Antibody mutations at the interface with glycine cleavage system H protein

Target, glycine cleavage system H protein: MSYVPDNLKYTESHEWIEILDNGNIRVGITEHAQSALGDIVFVELPEEESYAAGDDCGVVESVKTASDIYAPISGTIVAVNDALEDSPELINESPYDDGWIFEMEIEDEDDLEDLLSSDEYKNSIEEDQDEDEDE

Starting antibody Fv, numbered sequentially along its heavy and light chains: VH: EVQLVQSGAEVKKPGSSVKVSCKASGGSFRKSAISWVRQAPGQGLEWMGGIFIKYDILNYAQKFQGRVTITADESTSTAYMELSSLRSEDTAVYYCARSKSLLSGIFESWGQGTLVTVSS VL: NFMLTQPHSVSESPGKTVTISCTRSSGKKFSSRVYWYQQRPGSAPTTVIYRYNKRPSGVPDRFSGSIDSSSNSASLTISGLKTEDEADYYCQSVDMSSLGVVFGGGTKLTVL

In silico complex, binder last:
């Protein structure tokens, strides 16, 4: 079973969300997602602008595939992890820490209630393994 | 500021091969991908394949699998495309195009094109 | 594998607005990975729209892009048409399953 920190929120598209002290969120992809992708060689970082929940805002490209990165809730991306331009492997090595991808100022704090808990995300991973393993 | 300069026009016989070069200047050649796109007279753009240079990752369009070979030489900042077993329908302008990766698909810069004519 | 379908030609008068469509042939919906290229006769293509609605530096704001999920199509819109806009226009996307680049068939824009 992949490591899934209890203090984070999640999406079904394998983003993790940390709620920061200032009310912004920090977003990356999970240990499960980076393992399924393989060795990451390129990250198309989001542009710093407004997104609706579920909009694709970036791309992670591995040696064998690529996957969209989705905005987990509606808001404005206000920072990106520039280290990923030269060191995309940080997502493989440290997905929940140095491998963070962007920070977002959220529109409505009530939208955080729609995100998955760690237990809900663990259940989501088990269901997906029966259907599609290409992502 | 990124420029791609291709080798000159070629006339080839059916059954032979052609190798087109694409020299890059500006930006980081190693951190880029070079794709090859051809255009037959009066026709549209057709992607042939590309190389992600830093990792030496090659991806070929299925139509050209087995006939196309794409390489890069970092010491000269030059990519190459070789197409073998030429036929008259291979007559086209061949472009190289630069992107930040193979799978992102965005082509930031294009070479001037190389006309390859295949005739008996 | 999917195909991108564009009209063969469109025409419109200077100062008017034209829209060029790009329709995806298979079941999955377009993502934001749609790109538009302009090609004048005898010249290499140049990018006018990336990530469906974004303009590279130097491209006039009269060029815009959109996606319509109900018809599973992308559109390039050129307002305030100028005679210099007369060119071929190609949409492009990426097939994540085959890891390949897909171009539309191209649209010839005539400015009358």
């Amino acid at each position: 079973m992949s490591y899934v920190p209890d203090n984070l929120k999640y999406t079904e598209s394998h983003e993790w969300i940390e709620i920061l002290d200032n009310g912004n969120i920090r977003v990356g992809i999970t240990e499960h997602a980076q393992s399924a992708l393989g060795d990451i060689v390129f990250v198309e970082l989001p542009e710093e602008e407004s997104y609706a929940a579920g909009d694709d805002c970036g791309v992670v490209e591995s040696v064998k595939t690529a996957s969209d990165i989705y905005a987990p809730i509606s808001g404005t991306i206000v920072a990106v992890n520039d280290a990923l331009e030269d060191s995309p492997e940080l997502i493989n090595e440290s997905p929940y820490d140095d491998g963070w991808i962007f920070e977002m100022e959220i529109e409505d704090e009530d939208d955080l209630e729609d995100l998955l808990s760690s237990d809900e995300y663990k259940n989501s991973i088990e269901e997906d393994q029966d259907e599609d393993e290409d992502e | 500021e990124v420029q791609l300069v291709q080798s000159g026009a070629e006339v080839k016989k059916p059954g032979s091969s052609v190798k087109v070069s694409c020299k890059a200047s500006g930006g980081s050649f190693r951190k880029s991908a070079i794709s090859w796109v051809r255009q037959a007279p009066g026709q549209g753009l057709e992607w042939m394949g590309g190389i992600f240079i830093k990792y030496d990752i090659l991806n070929y369009a299925q139509k050209f699998q087995g006939r196309v070979t794409i390489t890069a030489d970092e010491s000269t900042s030059t990519a190459y495309m070789e197409l073998s077993s030429l036929r008259s329908e291979d007559t086209a302008v061949y472009y190289c195009a630069r992107s930040k990766s193979l799978l992102s698909g965005i082509f930031e810069s294009w070479g001037q094109g190389t006309l390859v004519t295949v005739s008996s | 594998n999917f195909m991108l379908t564009q009209p063969h030609s469109v025409s419109e008068s200077p100062g008017k607005t034209v829209t060029i469509s790009c329709t995806r042939s298979s079941g999955k919906k377009f993502s934001s990975r749609v790109y538009w290229y302009q090609q004048r006769p005898g010249s290499a293509p140049t990018t006018v729209i990336y990530r469906y609605n974004k303009r590279p530096s130097g491209v006039p704001d009269r060029f815009s892009g959109s996606i319509d999920s109900s018809s599973n199509s992308a559109s390039l819109t050129i307002s305030g048409l100028k005679t210099e806009d007369e060119a071929d226009y190609y949409c492009q996307s990426v097939d994540m399953s085959s890891l390949g680049v897909v171009f539309g068939g191209g649209t010839k824009l005539t400015v009358l």

Every structure and change in binding described here is a computed prediction, not a measurement.

Mutant 1. What happens with heavy p.Lys54Glu, light p.Arg51Gly and light p.Leu99Trp? In the starting design, the lysine grazes target Asp86, the arginine forms salt bridges with target Glu44 and Asp56, and the leucine rests against target Lys64 and Thr65. Result: predicted binding is reduced. Tryptophan adds contact with target Glu61 and a hydrogen bond to the target Lys64 backbone, but the other mutated positions disengage, and heavy Lys31 loses its bridge to target Asp86. The lost charge pairs probably outweigh the gain.

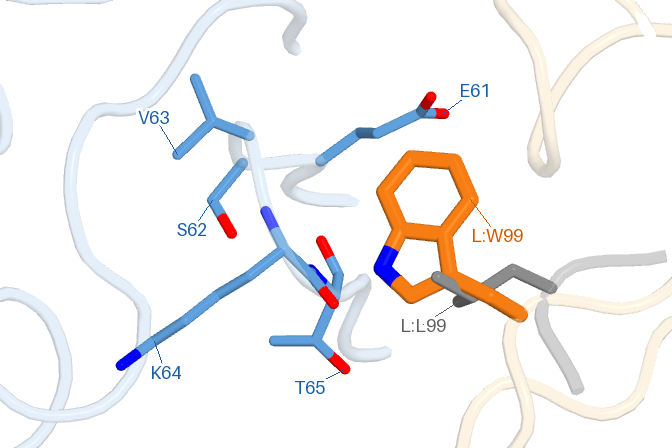
Light p.Leu99Trp beside target Glu61, Lys64 and Thr65, with the old side chain gray, the new one orange and target residues blue. These views use one predicted model apiece and draw its polar contacts as dashes; the text goes by what most predictions agree on, which may be fewer bonds.

Mutant 2. Heavy Lys31 pairs with target Asp86, while heavy Tyr55 and Lys100 lie against target Val41 and Phe42, respectively. How do heavy p.Lys31Gln, p.Tyr55Phe and p.Lys100Glu fare? Result: they reduce predicted binding. Both packing contacts survive, but the salt bridge goes. Making the binder more negative probably suits this acidic target poorly.

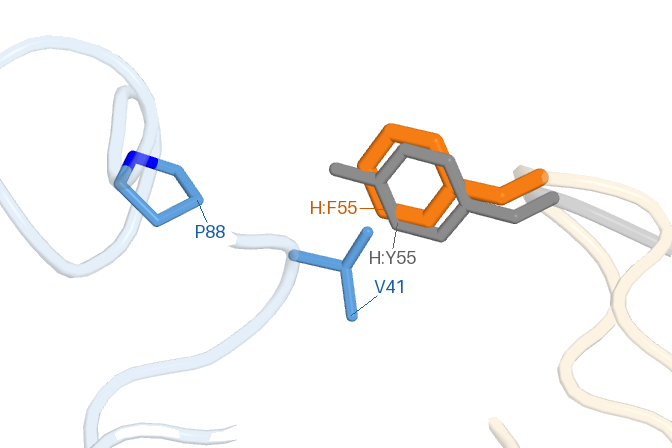
Heavy p.Tyr55Phe beside target Val41 and Pro88.

Mutant 3. What about heavy p.Ile57Met, p.Ser101Tyr and p.Leu102Tyr? The isoleucine touches target Val63, and the serine touches target Phe42 and hydrogen-bonds to target Glu61, which the leucine only brushes. Result: predicted binding is reduced. Heavy Met57 adds contact with target Val41, and heavy Tyr101 reaches target Glu44 but gives up the hydrogen bond. Extra bulk may be a poor substitute for a small, well-placed hydroxyl.

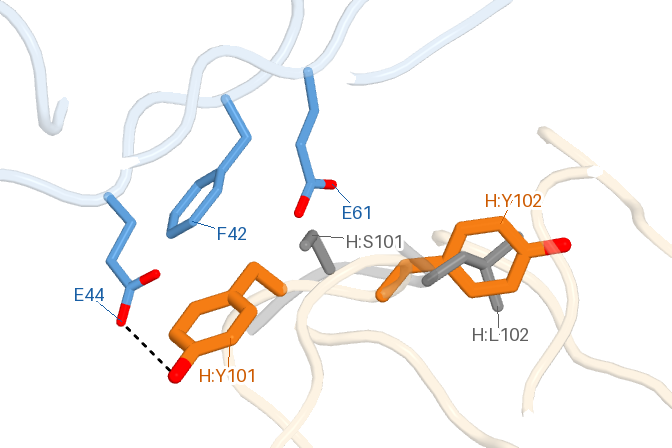
Heavy p.Ser101Tyr and p.Leu102Tyr with target Phe42, Glu44 and Glu61.

Mutant 4. Light Ser32 hydrogen-bonds to target Asp56, and light Lys54 lies along target Glu47 while pairing with target Glu49. What follows from light p.Ser32Tyr and p.Lys54Thr? Result: predicted binding is greatly reduced. Tyrosine adds packing and hydrogen bonds at target Glu44, Gly58 and Val59, yet threonine makes no lasting contact, and light Arg51 loses its bridge to target Asp56. The new contacts apparently cannot repay these losses.

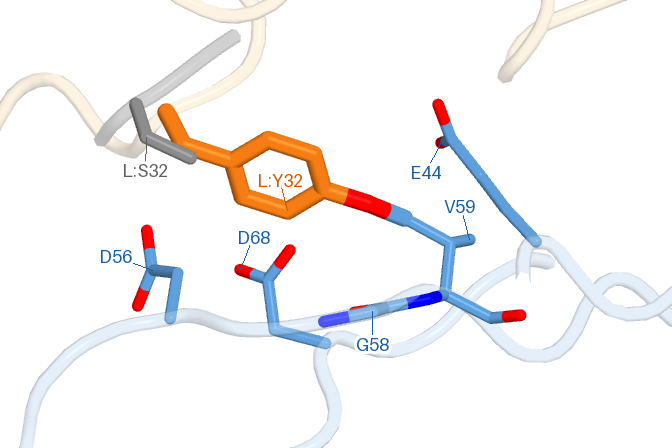
Light p.Ser32Tyr among target Glu44, Asp56, Gly58 and Val59.

Mutant 5. How does heavy p.Leu103Lys work with light p.Lys54Ser? The leucine touches target Glu61, Thr65 and Ala66, and the original lysine meets target Glu47 and Glu49. Result: the pair reduces predicted binding. Heavy Lys103 keeps the leucine's contacts, light Ser54 disengages, and target Asp56 switches its salt bridge from light Arg51 to light Arg33. The light chain's losses are a plausible cause.

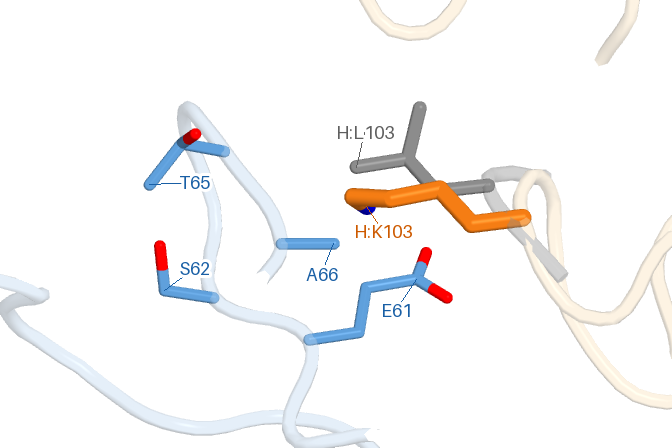
Heavy p.Leu103Lys with target Glu61, Thr65 and Ala66.

Mutant 6. Light Ser31 skims target Asp56 and Asp68, and light Met96 sits against target Ala66 and Ser67. What do light p.Ser31Gly and p.Met96Phe do? Result: predicted binding is improved, and both mutations enter the best design so far. Phenylalanine keeps methionine's partners and also reaches target Val59, while glycine only skims target Asp56. Covering the hydrophobic valine with a ring probably helps, although glycine may contribute.

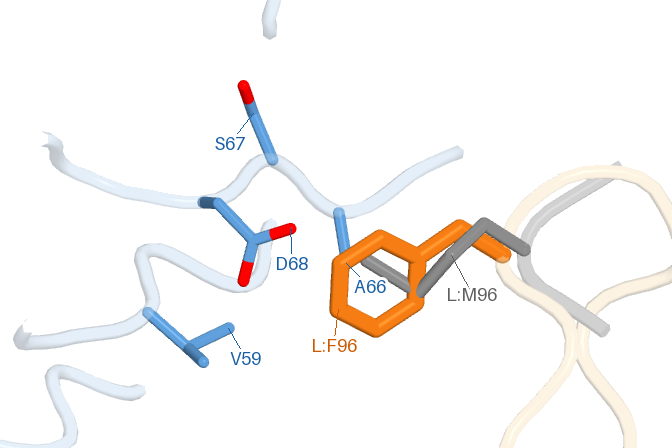
Light p.Met96Phe with target Val59, Ala66 and Ser67.

Mutant 7. What comes of adding heavy p.Tyr55Met, light p.Ser32Thr and light p.Lys54Gly? The tyrosine contacts target Val41, the serine target Asp56, and the lysine target Glu47 and Glu49. Result: predicted binding is sharply reduced. Methionine and threonine keep those partners, but glycine loses both glutamates, and heavy Leu103 loses its backbone hydrogen bond to target Glu61. Either loss could matter.

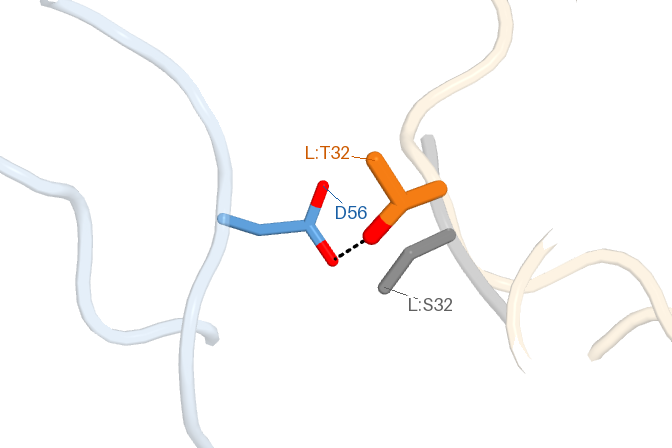
Light p.Ser32Thr beside target Asp56.

Mutant 8. Heavy Ser101 meets target Phe42 and Glu61, and light Arg51 pairs with target Glu44. What is the effect of heavy p.Ser101Ile with light p.Arg51Tyr? Result: a large reduction in predicted binding. The modelled complex is too uncertain for its contacts to be read. Chemistry suggests a reason, since a hydroxyl and a positive charge that each faced a glutamate are gone.

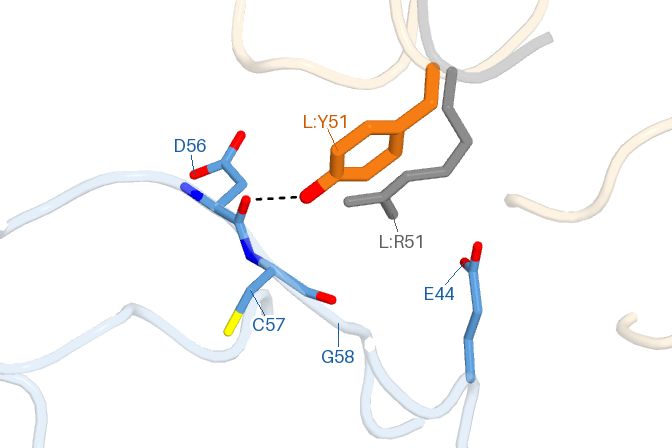
Light p.Arg51Tyr with target Glu44, Asp56, Cys57 and Gly58.

Mutant 9. And if heavy p.Ser101Tyr accompanies light p.Arg51Tyr, replacing the same partners of target Phe42, Glu61 and Glu44? Result: predicted binding is greatly reduced against the best design so far, again without a dependable structure. Heavy Tyr101 also appears in the milder setback of mutant 3, which casts suspicion on losing the arginine, though the backgrounds differ.

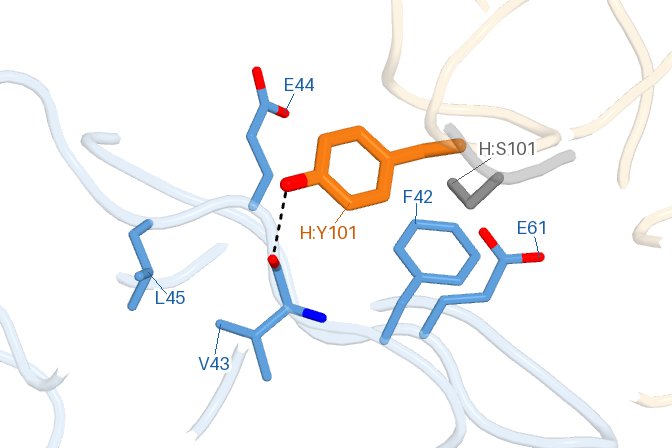
Heavy p.Ser101Tyr with target Phe42, Glu44 and Glu61.

Mutant 10. Heavy Tyr55 leans on target Val41, and light Gly31 grazes target Asp56. Where do heavy p.Tyr55Phe and light p.Gly31Asp lead? Result: to reduced predicted binding. Phenylalanine preserves the valine contact, but the new aspartate sits near target Asp68, so repulsion is a likely cause.

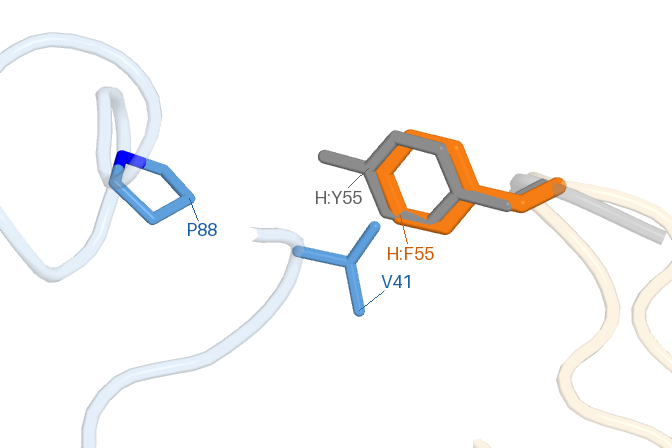
Heavy p.Tyr55Phe near target Val41 and Pro88.

Mutant 11. What should we expect from heavy p.Ser104Glu and light p.Arg51Pro? The serine brushes target Phe42, Glu44 and Glu61, and the arginine bridges to target Glu44. Result: predicted binding is strongly reduced. The new glutamate presses against target Phe42 and Glu44, proline makes no stable contact, and light Arg33 loses its bridge to target Asp68. Target Glu44 thus trades a positive neighbor for a negative one, probably at a cost.

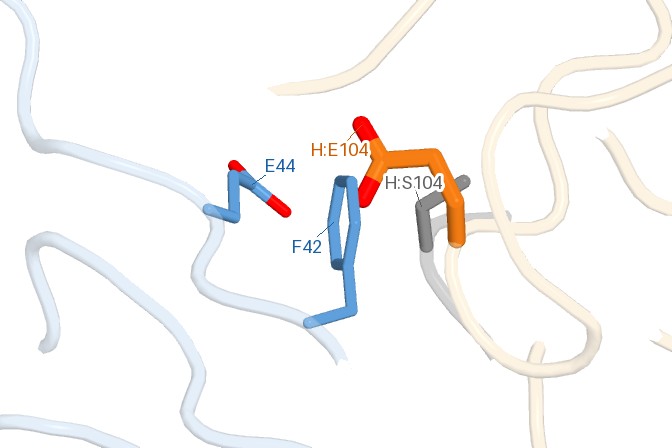
Heavy p.Ser104Glu beside target Phe42 and Glu44.

Mutant 12. Light Ser32 hydrogen-bonds to target Asp56, whereas light Tyr35 has no regular target partner. How do light p.Ser32Arg and p.Tyr35Lys perform? Result: they improve predicted binding and are carried forward. Arginine keeps the backbone hydrogen bond, lies against target Tyr51 and Asp56, and forms salt bridges with target Glu49 and Asp55. Its reach and charge seem suited to these acidic loops. Light Lys35 makes no lasting contact but may help through its charge.

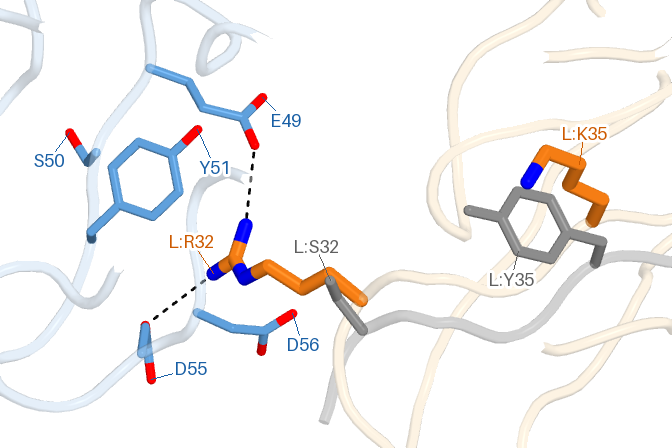
Light p.Ser32Arg and p.Tyr35Lys with target Glu49, Tyr51, Asp55 and Asp56.

Mutant 13. What about heavy p.Ser104Ala, heavy p.Ile106Leu and light p.Lys54Asn? The serine now touches target Glu44 and Val59 and hydrogen-bonds to target Glu61, the isoleucine lacks a consistent target contact, and the lysine meets target Glu47 and Glu49. Result: predicted binding is improved, giving a new best design so far. Alanine settles against target Phe42 and Val59, keeping the backbone bond to target Glu61, while leucine stays unengaged. Asparagine loses the salt bridge but, unlike threonine, serine or glycine there, still touches target Glu47. That contact and alanine's nonpolar fit may explain the result, though no mutation is tested alone.

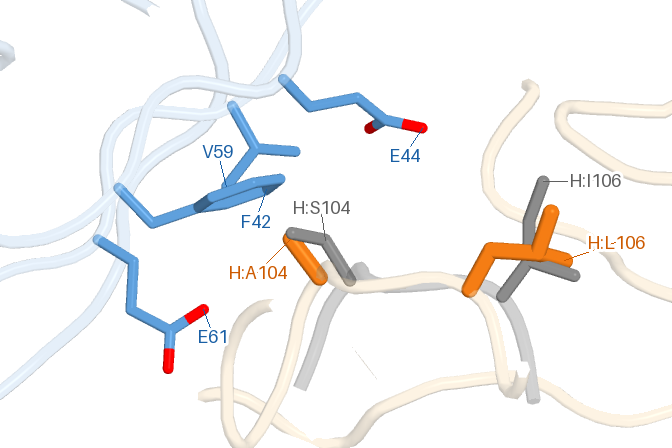
Heavy p.Ser104Ala and p.Ile106Leu with target Phe42, Glu44, Val59 and Glu61.

Mutant 14. Light Asn54 touches target Glu47, and light Phe96 covers target Val59, Ala66 and Ser67. What do light p.Asn54Lys and p.Phe96Tyr bring? Result: greatly reduced predicted binding. Lysine regains its bridge to target Glu49. Tyrosine hydrogen-bonds to target Asp68 but leaves target Val59 and Ser67, and light Arg51 loses its bonds to target Asp56. Since earlier improvements tolerate this lysine, the added hydroxyl is the likelier culprit.

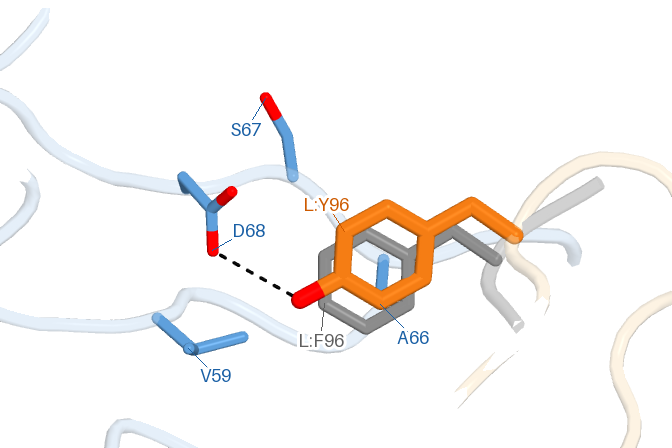
Light p.Phe96Tyr with target Val59, Ala66, Ser67 and Asp68.

Mutant 15. What if light p.Arg32Ser and p.Asn54Lys restore the starting residues? The arginine spans target Glu49, Tyr51, Asp55 and Asp56, and the asparagine touches target Glu47. Result: predicted binding is reduced. Serine holds only target Asp56, while lysine pairs with target Glu49 and leaves target Glu47. That bridge apparently cannot replace the arginine's wider network.

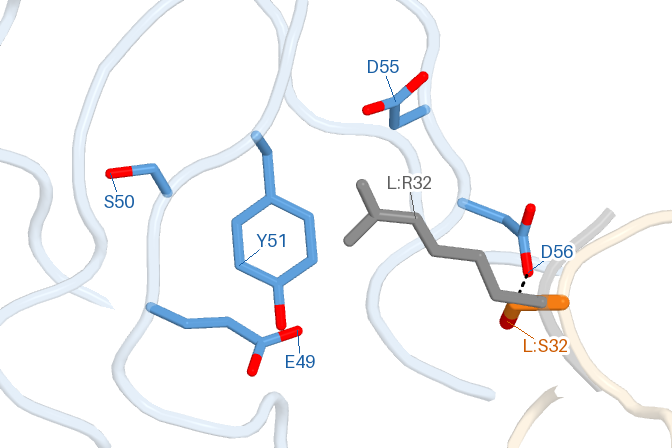
Light p.Arg32Ser with target Glu49, Tyr51, Asp55 and Asp56.

The best design overall is mutant 13, whose predicted binding is greatly improved over the start and whose interface is confidently modelled. It carries heavy p.Ser104Ala and p.Ile106Leu with light p.Ser31Gly, p.Ser32Arg, p.Tyr35Lys, p.Lys54Asn and p.Met96Phe.

Its sequence: VH: EVQLVQSGAEVKKPGSSVKVSCKASGGSFRKSAISWVRQAPGQGLEWMGGIFIKYDILNYAQKFQGRVTITADESTSTAYMELSSLRSEDTAVYYCARSKSLLAGLFESWGQGTLVTVSS VL: NFMLTQPHSVSESPGKTVTISCTRSSGKKFGRRVKWYQQRPGSAPTTVIYRYNNRPSGVPDRFSGSIDSSSNSASLTISGLKTEDEADYYCQSVDFSSLGVVFGGGTKLTVL

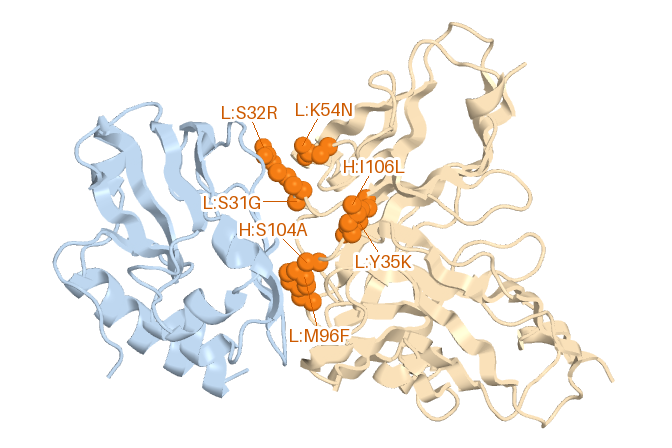
The final complex, with the target pale blue, the binder pale orange and side chains that differ from the start as orange spheres.

What, then, does this target want? The predictions favor arginines facing its acids: light Arg32 at target Glu49 and Asp55, light Arg33 at target Asp68, and light Arg51 at target Glu44 and Asp56. They favor hydrophobic cover, with light Phe96 over target Val59, heavy Phe52 and Tyr55 over target Val41, and heavy Ile57 over target Val63. Beside target Phe42 they prefer small residues, heavy Ser101 and Ala104, in a loop whose backbone hydrogen-bonds to target Glu61. At light position 54, reaching target Glu47 seems to matter more than charge. They disfavor new acids near the target's own, removal of light Arg51, bulk at heavy position 101 and a hydroxyl on light Phe96. Because every mutant combines mutations, each preference remains an inference.